The target is an acyl carrier protein from an uncultured Draconibacterium species.

Target sequence: MTTTEQTQKIRDFLINHIGSDKFSDKEDLFKQGLVNSLFAMELVNFIETEFGFEISNEDLKLDNFRSVDALNTLVLKNKN

Starting antibody Fv (heavy chain H: and light chain L:, each numbered sequentially; unprefixed residues are the target's): VH: QVQLVESGPGLVQPSQSLSITCTVSGFSLTSSYIHWVRQSPGKGLEWLGVILSSGGTYYNAAFISRLSITKDNSKSQVFFKMNSLQPNDTAVYYCDRTTFSYEDFEYWGQGTLVTVSA VL: DVLMTQSPLSLPVSLGDQASISCRSSQTLLDSYGDAFLEWYLQKPGQSPKLLIYKVSNRAYGVPDRFSGSGSGTDFTLKISRVEAEDLGVYYCFQTLLFSFTFGGGTKLEIK

In silico complex, binder last:
């Protein structure tokens, strides 16, 4: 899976849940109020299922889920 | 017009399984989360678990060995099953809808009393 | 697991009094960005619980401004500036850290 395909899968998931594509890849979704902390559980489930790895306890923190860029970094860290 | 209605057995014998159906209306299970919470005089409110819009589940560690939450999006129903009930599982059981934002965040069912005979 | 300890267990008041309810967590509820994941619920007699406050200090829709939440880290407070009869019931704090959700034991606000 290419990095472009990876990023688009992440964007599509977020757009489907938020109902808008009006956010940048760098935008902090939790600070902007676009999602709440419960949505982080959905992101964990999505990342593990879609990209086929288990997120370590060290990485289970909101910092890794706050934006498209953060989610991409998390996936790349675990797909190398 | 959002509603959640829990339907359960009322009385359960010790060691048997509990099944509760949460029937929802006024929203889609594909865009919301359903939590299960119980309330007893001795322990107050206890969070039991959640089923996410995607169908993913997370459970309170104390219950994970005997609890299963599933759903049928097309029937607007969420199914709660807990095995090996004992008298201290007597409680009012709630289903509780939340969303992924704090706008129009949360609606609870009225709860259903489940008594486990002594 | 994150343990949530509320005090007092019972808070008798007269109508019009200020009330203050404390909640303490066994570990920090802050993330590295300074957001805290602490909610307050009110359960009125015969009703299901209802969200009052989210993320420590944000009032849910329709909650009067006499309710205010504060705190950080492990110590949190709910204040009611002037108690009205409709405020009576049991108050619960609730933490929403990833993969672990825990209610406090409850504080009953009741008439003296």
């Amino acid at each position: 899976m290419t990095t472009t395909e990876q990023t688009q899968k992440i964007r599509d998931f977020l757009i489907n849940h938020i109902g808008s594509d009006k956010f940048s890849d760098k935008e902090d979704l939790f600070k902007q109020g676009l999602v709440n902390s419960l949505f982080a559980m959905e992101l964990v489930n999505f990342i593990e299922t879609e990209f086929g790895f288990e997120i370590s306890n060290e990485d289970l923190k909101l910092d890794n889920f706050r934006s498209v860029d953060a989610l991409n970094t998390l996936v790349l860290k675990n797909k190398n | 017009q959002v509603q959640l209605v829990e339907s359960g057995p009322g009385l359960v014998q010790p060691s048997q399984s509990l099944s509760i159906t949460c029937t929802v209306s006024g929203f889609s299970l594909t865009s919301s989360y359903i939590h299960w919470v119980r309330q007893s005089p001795g322990k107050g409110l206890e969070w039991l678990g959640v089923i996410l819009s995607s169908g993913g589940t997370y459970y309170n560690a104390a219950f994970i060995s005997r609890l299963s939450i599933t759903k049928d999006n097309s029937k607007s129903q969420v199914f709660f099953k807990m095995n090996s009930l004992q008298p201290n599982d007597t409680a009012v059981y709630y289903c509780d809808r939340t969303t992924f934002s704090y706008e129009d965040f949360e609606y609870w069912g009225q709860g259903t009393l489940v008594t486990v005979s002594a | 697991d994150v343990l949530m300890t509320q005090s007092p267990l019972s808070l008798p008041v007269s109508l019009g009094d200020q009330a203050s309810i404390s909640c303490r967590s066994s570990q920090t509820l802050l993330d590295s960005y300074g957001d805290a994941f602490l909610e307050w619920y009110l359960q009125k007699p015969g009703q299901s619980p209802k969200l009052l406050i989210y993320k420590v200090s944000n009032r849910a829709y329709g909650v009067p401004d006499r309710f205010s939440g504060s705190g950080s880290g492990t110590d949190f407070t709910l204040k009611i500036s002037r108690v009205e009869a409709e405020d009576l019931g049991v108050y619960y704090c609730f933490q929403t850290l990833l993969f672990s959700f825990t209610f406090g034991g409850g504080t009953k606000l009741e008439i003296k």

All structures and effects on binding are a model's predictions, plausible guesses rather than measurements.

## Mutant 1: H:Phe100

The change is H:phenylalanine 100 to proline, in CDR-H3. The phenylalanine packs against His17 and Phe39, and its backbone hydrogen-bonds to Asn36. The mutant ranks level with the starting design, which remains the running best. Proline loses His17 but keeps Phe39 and the bonds to Asn36, suggesting that the backbone matters more here than the aromatic ring.

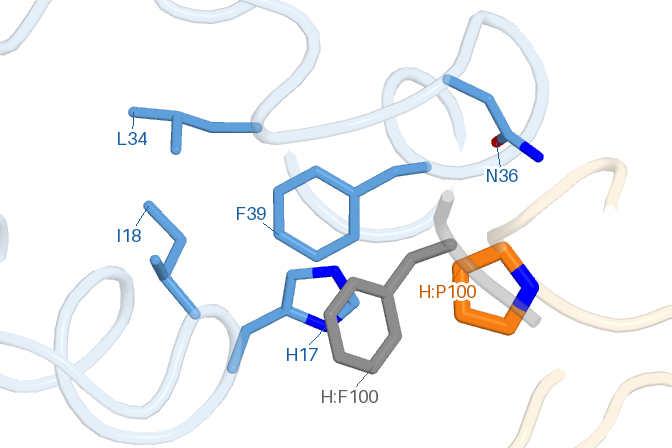
H:phenylalanine 100 (gray, old) to proline (orange, new), with target residues His17, Asn36 and Phe39 in blue. These views use one predicted model apiece and draw its polar contacts as dashes; the text goes by what most predictions agree on, which may be fewer bonds.

## Mutant 2: H:Phe100

H:phenylalanine 100 to tyrosine adds a hydroxyl to the ring lying against His17 and Phe39. The calculation has no preference, and the running best stands. Tyrosine keeps the old contacts, reaches Ile18 and hydrogen-bonds to the His17 backbone, while L:Leu98 loses Lys61. The new bond may only repay the cost of taking the hydroxyl out of water.

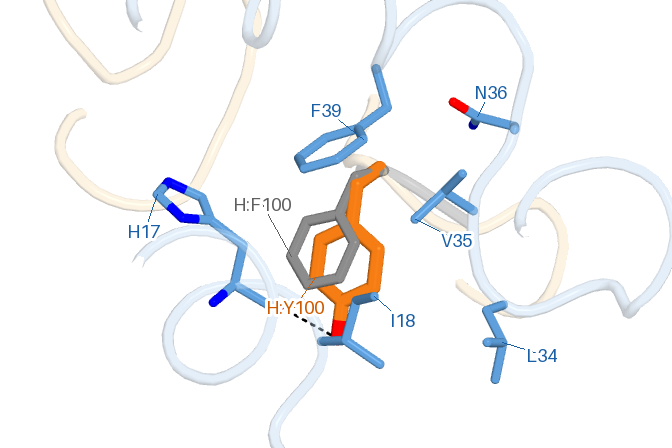
H:phenylalanine 100 to tyrosine, with His17, Ile18, Asn36 and Phe39.

## Mutant 3: L:Asp31

L:aspartate 31 to arginine reverses a charge in CDR-L1. The aspartate forms a salt bridge with Arg66 but also sits near the negative Asp63. The change is computed to be neutral and is not kept. Arginine only grazes Leu62 and Arg66. Losing an attraction and a repulsion together may roughly cancel.

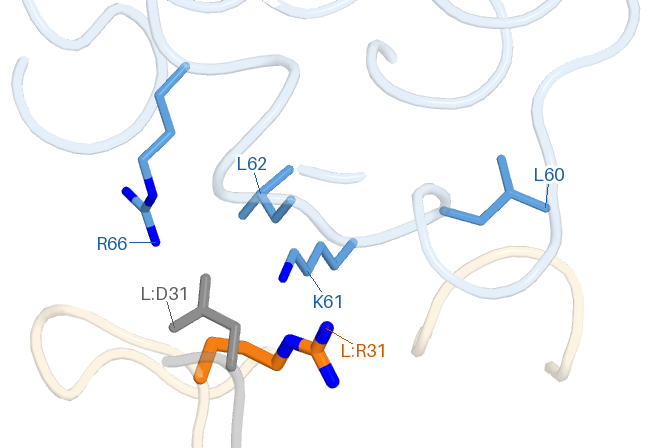
L:aspartate 31 to arginine, with Leu62 and Arg66.

## Mutant 4: H:Ser54

H:serine 54 to aspartate alters a CDR-H2 residue that hydrogen-bonds to Glu42 and Asn45 on a target helix. The mutant ranks better and becomes the running best. Aspartate hydrogen-bonds to Asn45 and packs against it, while its backbone bonds to Glu42. Elsewhere, L:Thr96 gains a backbone bond to Ser37, and H:Thr98 and H:Phe105 lose Leu38. A carboxylate is a good acceptor for an asparagine amide, which may outweigh the repulsion from nearby Glu42.

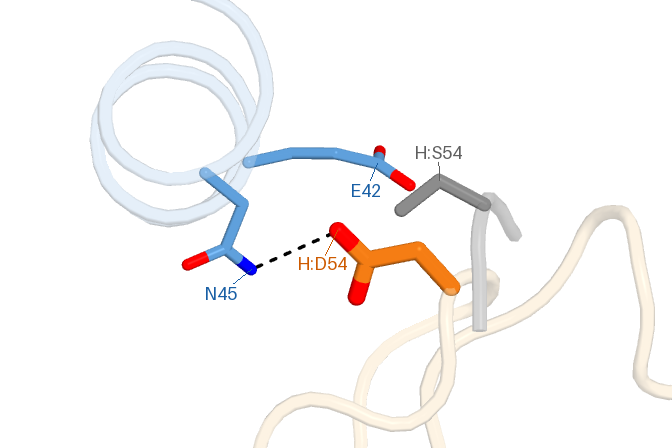
H:serine 54 to aspartate, with Glu42 and Asn45.

## Mutant 5: H:Phe100

The change is H:phenylalanine 100 to asparagine. In the running best, the ring touches His17, Ile18, Val35 and Phe39. The ranking holds steady, so phenylalanine stays. Asparagine retains Phe39 and the backbone bonds to Asn36, and adds a hydrogen bond to the His17 backbone. That polar contact seems a fair trade for the lost packing.

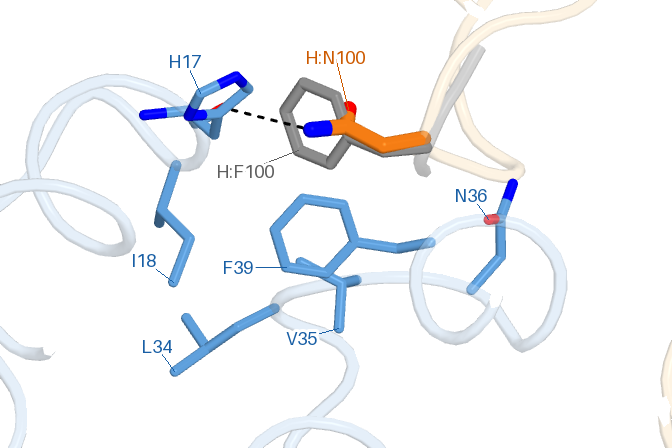
H:phenylalanine 100 to asparagine, with His17, Ile18, Val35, Asn36 and Phe39.

## Mutant 6: H:Leu52 and H:Tyr102

H:leucine 52 to glutamine comes with H:tyrosine 102 to aspartate. The leucine, in CDR-H2, rests on Met41 and Glu42, and the tyrosine, in CDR-H3, on Asn36. The calculation disfavors the pair, and both are dropped. Glutamine keeps the packing and adds hydrogen bonding to the target backbone at Leu38 and Glu42, and aspartate bonds to Asn36. However, H:Asp54 loses its backbone bond to Glu42. A polar amide may suit the spot beside Met41 poorly, though the two effects cannot be separated.

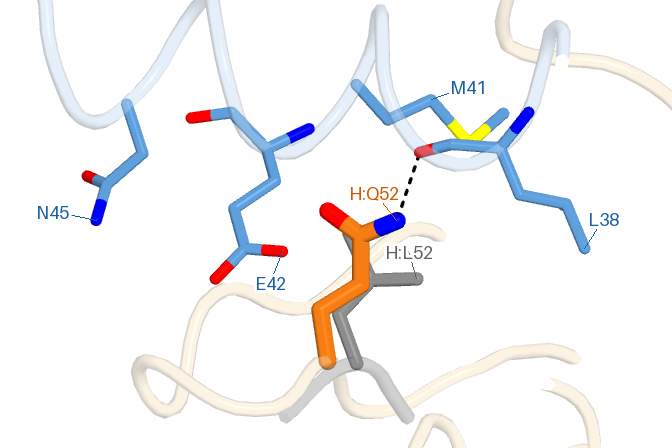
H:leucine 52 to glutamine, with Leu38, Met41 and Glu42.

## Mutant 7: H:Phe100 and L:Phe99

H:phenylalanine 100 to asparagine is paired with L:phenylalanine 99 to glycine. The first ring touches His17, Ile18, Val35 and Phe39; the second, in CDR-L3, covers Met41, Val44 and Leu60. The mutant ranks about even with the running best and is set aside. Asparagine again bonds to the His17 backbone, while glycine makes no lasting contact. The contacts do not explain why losing so much hydrophobic packing costs so little.

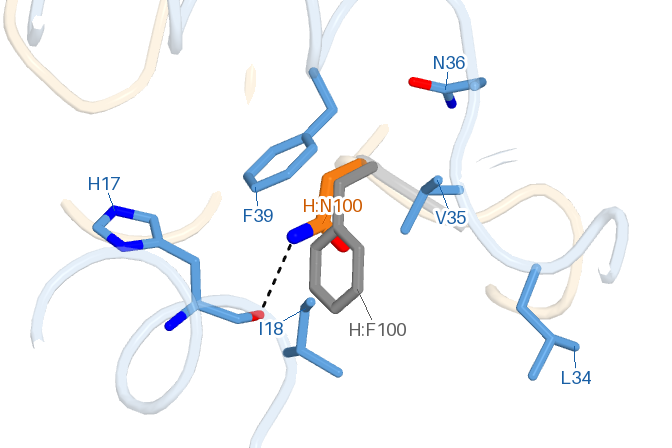
H:phenylalanine 100 to asparagine, with His17, Asn36 and Phe39.

## Mutant 8: H:Asp54 and L:Leu98

The changes are H:aspartate 54 to valine and L:leucine 98 to valine. The aspartate bonds to Asn45 and Glu42, and the CDR-L3 leucine lies against Ala40, Lys61 and Leu62. Together they are computed to be unfavorable, and neither is kept. H:Val54 still contacts Glu42 but cannot hydrogen-bond to Asn45. The shorter L:Val98 falls out of steady contact, and L:Phe99 loses Leu60. Either site could account for the decline.

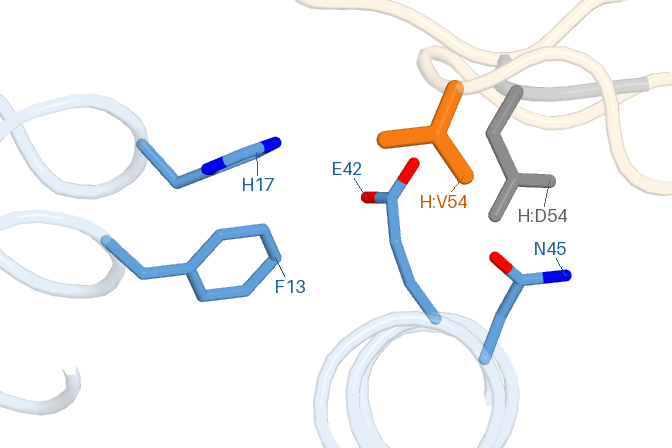
H:aspartate 54 to valine, with Glu42 and Asn45.

## Mutant 9: H:Phe100 and L:Phe101

H:phenylalanine 100 to asparagine now accompanies L:phenylalanine 101 to leucine. The heavy-chain ring touches His17, Ile18, Val35 and Phe39, and the CDR-L3 ring meets Leu38 and Met41. The calculation favors this mutant, and both changes enter the running best. Asparagine bonds to the backbones of His17 and Asn36, leucine only brushes Leu38 and Met41, and H:Ser53 loses a hydrogen bond to Glu42. Asparagine alone is neutral, which points to the leucine or the combination. A smaller side chain might ease crowding, but the contacts show no clear cause.

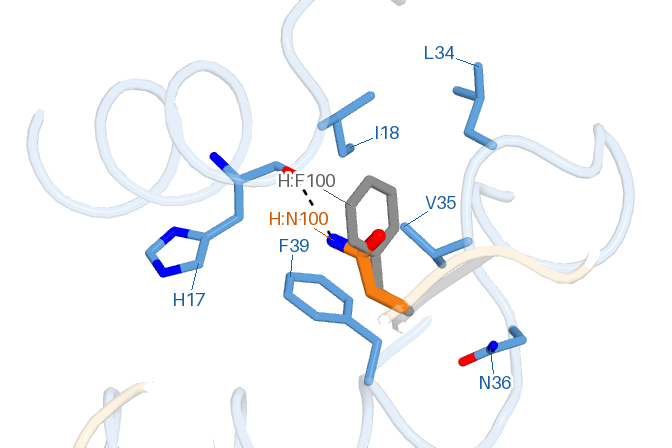
H:phenylalanine 100 to asparagine, with His17, Val35, Asn36 and Phe39.

## Mutant 10: H:Asn100 and L:Phe99

H:asparagine 100 to histidine is combined with L:phenylalanine 99 to methionine. The asparagine contacts His17, Asn36 and Phe39, and the phenylalanine covers Met41, Val44 and Leu60. The mutant ranks worse and is discarded. Histidine preserves the asparagine's contacts, but methionine only skims Met41 and Leu60, and H:Tyr58 loses a hydrogen bond to Asn45. Weaker packing is a tempting explanation, yet glycine at L:99 is tolerated in mutant 7, so the cause remains uncertain.

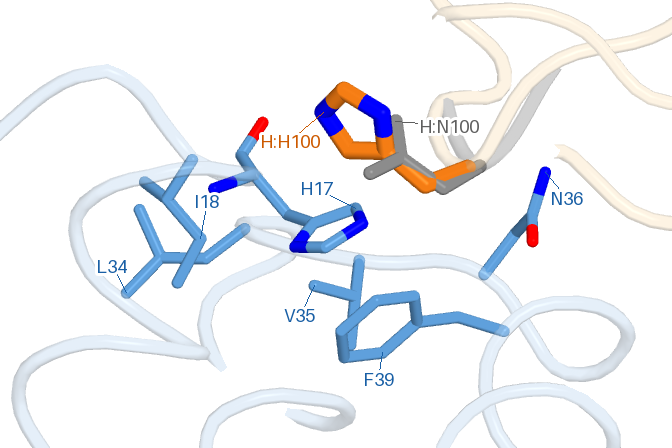
H:asparagine 100 to histidine, with His17, Asn36 and Phe39.

## Mutant 11: H:Tyr102 and L:Asp35

The changes are H:tyrosine 102 to aspartate and L:aspartate 35 to leucine. The tyrosine leans on Asn36, and the CDR-L1 aspartate forms a salt bridge with Arg66. This pair is computed to be favorable and gives a new running best. H:Asp102 makes only marginal contact with Asn36, while L:Leu35 packs against Phe30 and Lys31. H:Thr98 regains Leu38, L:Phe99 reaches Ala40, and L:Tyr33 loses Asp63. Covering an aromatic ring and a lysine's hydrocarbon stem may be worth more than the salt bridge, although neither change is tested alone.

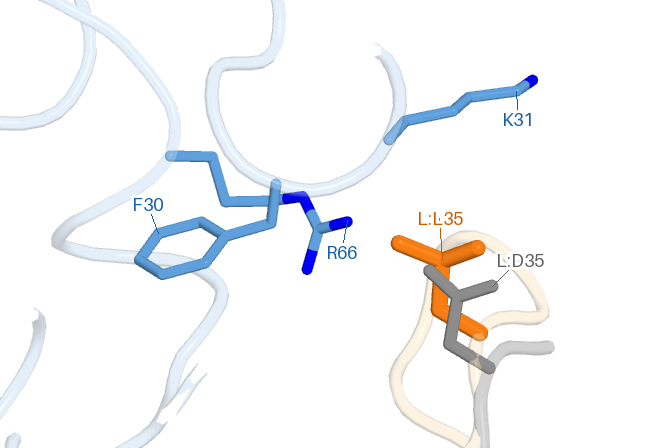
L:aspartate 35 to leucine, with Phe30, Lys31 and Arg66.

## Mutant 12: H:Tyr33 and L:Phe37

H:tyrosine 33 to phenylalanine comes with L:phenylalanine 37 to leucine. The CDR-H1 tyrosine packs against Leu38 and Glu42 and hydrogen-bonds to the latter; the CDR-L1 phenylalanine touches Ser37 and Leu62. The mutant ranks far worse, leaving the running best in place. Without the hydroxyl, H:Phe33 cannot bond to Glu42, and L:Leu37 no longer reaches Leu62. H:Ser53 picks up a bond to Glu42, but H:Asn100 loses His17, L:Leu35 loses Lys31, and L:Thr96 loses its backbone bond to Ser37. One or both original residues probably help seat the whole interface.

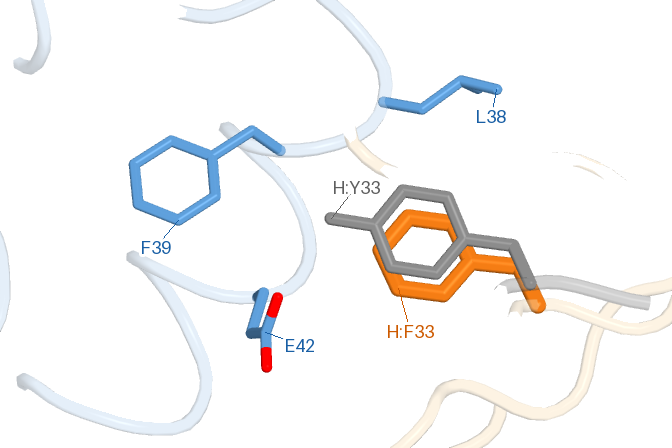
H:tyrosine 33 to phenylalanine, with Leu38, Phe39 and Glu42.

## Mutant 13: H:Asn100

H:asparagine 100 to isoleucine replaces the amide that bonds to the His17 backbone, beside Phe39. The calculation is indifferent, and asparagine stays. Isoleucine packs against His17 and Phe39 and keeps the backbone pairing with Asn36. Every residue tried here preserves that pairing, which probably explains the position's tolerance.

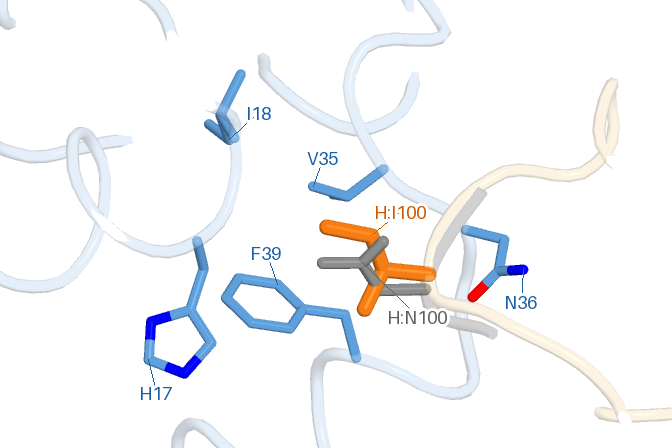
H:asparagine 100 to isoleucine, with His17, Asn36 and Phe39.

## Mutant 14: H:Ser53

H:serine 53 to tyrosine enlarges a CDR-H2 residue that only just reaches Glu42. The change is disfavored by the calculation and is not kept. Tyrosine packs against His17 and Glu42 and bonds to Glu42 through its backbone, while H:Tyr58 gains a bond to the Asn45 backbone. These added contacts do not explain the result; the bulky ring may strain the loop or shield Glu42 from water.

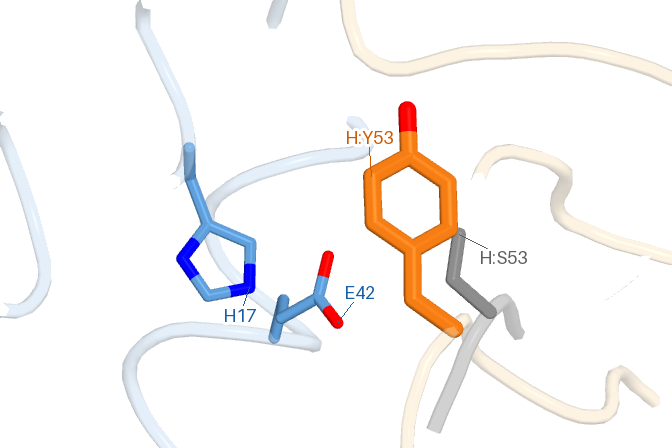
H:serine 53 to tyrosine, with His17 and Glu42.

## Mutant 15: L:Tyr33

L:tyrosine 33 to aspartate removes a CDR-L1 ring that rests on Arg66. The computed effect is negligible, and tyrosine stays. Aspartate forms no salt bridge with Arg66 and instead lies near the like-charged Asp28. Since even this is tolerated, the position probably contributes little.

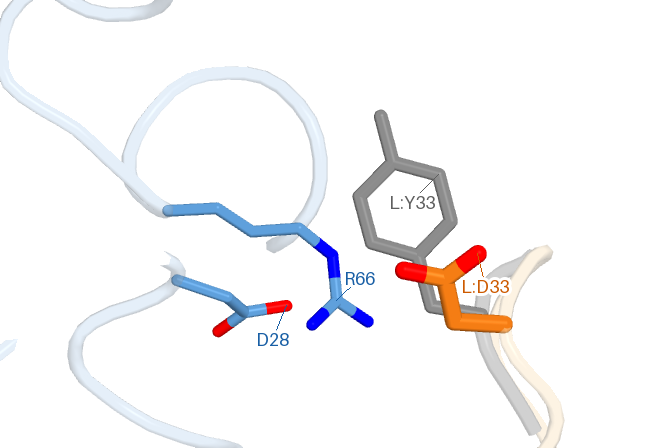
L:tyrosine 33 to aspartate, with Asp28 and Arg66.

## Mutant 16: H:His35

H:histidine 35 to phenylalanine changes a CDR-H1 residue that packs against Leu38. It is computed to be unfavorable, so histidine remains. Phenylalanine also touches Leu38, but H:Thr98 no longer does. The larger, nonpolar ring may disturb the fit around Leu38, despite being a natural chemical match for leucine.

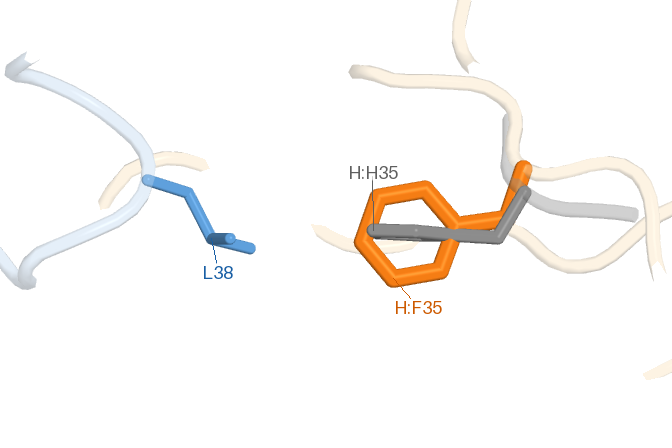
H:histidine 35 to phenylalanine, with Leu38.

## Mutant 17: L:Asp31 and L:Ser32

The changes are L:aspartate 31 to valine and L:serine 32 to glycine. The aspartate pairs with Arg66 close to Asp63, and the serine hydrogen-bonds to Asp63. The mutant ranks worse, and both are dropped. Valine packs against Leu62 and bonds to Arg66 through its backbone, while glycine only grazes Arg66. L:Leu35 loses Lys31 and L:Phe99 loses Ala40, though H:Asp102 gains a bond to Asn36. Mutant 3 gives up the salt bridge at no evident cost, so the lost serine bond or a looser loop is a plausible, unproven cause.

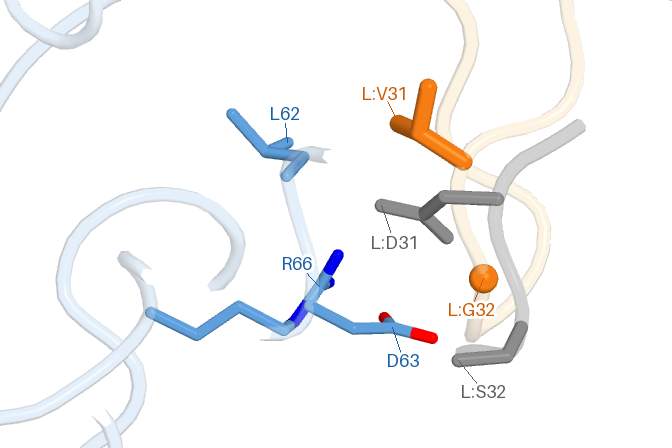
L:aspartate 31 to valine and L:serine 32 to glycine, with Leu62, Asp63 and Arg66.

## Mutant 18: L:Leu97

L:leucine 97 to glycine removes a CDR-L3 side chain that has no consistent contact with the target. The calculation favors the mutant, which becomes the running best. Glycine itself only brushes Ser37 and Leu62. Farther away, H:Asp54 gains packing and a backbone bond with Glu42, H:Asp102 bonds to Asn36, and H:Thr98 loses Leu38. The benefit is presumably indirect, with glycine letting the loop settle differently.

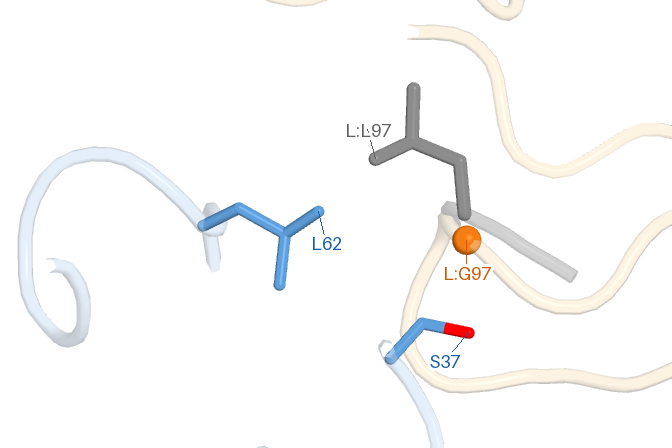
L:leucine 97 to glycine, with Ser37 and Leu62.

## The overall best and what the target wants

Mutant 18 is the overall best. It carries H:Asp54, H:Asn100, H:Asp102, L:Leu35, L:Gly97 and L:Leu101, ranks far better than the start, and has a confidently predicted interface.

Final sequence: VH: QVQLVESGPGLVQPSQSLSITCTVSGFSLTSSYIHWVRQSPGKGLEWLGVILSDGGTYYNAAFISRLSITKDNSKSQVFFKMNSLQPNDTAVYYCDRTTNSDEDFEYWGQGTLVTVSA VL: DVLMTQSPLSLPVSLGDQASISCRSSQTLLDSYGLAFLEWYLQKPGQSPKLLIYKVSNRAYGVPDRFSGSGSGTDFTLKISRVEAEDLGVYYCFQTGLFSLTFGGGTKLEIK

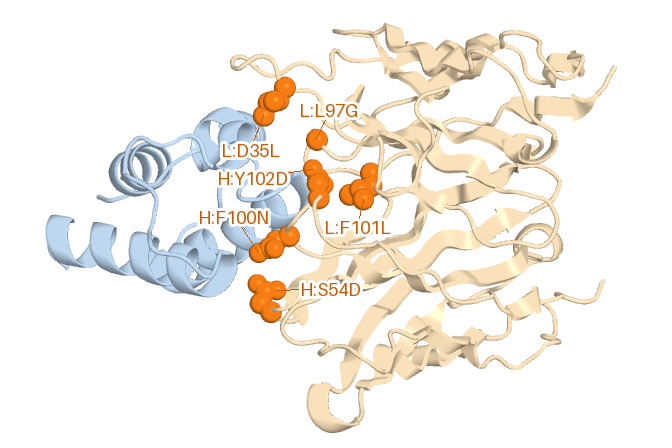
The whole final complex, with the target pale blue, the binder pale orange and side chains that differ from the start as orange spheres.

The predictions favor a binder that surrounds the helical stretch from Ser37 to Asn45, matching its polar and hydrophobic parts separately. Glu42 and Asn45 take hydrogen-bonding partners: tyrosine at H:33 and aspartate at H:54. Leu38 is held by H:Tyr33, H:His35 and L:Leu101, and Met41 by H:Leu52, H:Tyr58 and L:Leu101. Asn36 pairs with the CDR-H3 backbone and H:Asp102, leaving the side chain at H:100 free to vary.

On the light-chain side, the favored design puts leucine at L:35 against Phe30 and Lys31, phenylalanine at L:37 against Ser37 and Leu62, and small hydroxyl side chains at L:96 and L:32 for Ser37 and Asp63. Glycine is preferred to leucine at L:97. L:Phe99 spans the hydrophobic patch from Ala40 and Val44 to Leu60 and Phe65, though its necessity is unclear. Salt bridges to Arg66 appear dispensable.

The predictions argue against tyrosine at H:53 and phenylalanine at H:35, and most strongly against removing the H:Tyr33 hydroxyl together with the L:Phe37 ring. On evidence from paired changes only, they also discourage glutamine at H:52, valine at H:54 with valine at L:98, histidine at H:100 with methionine at L:99, and stripping the polar side chains from L:31 and L:32.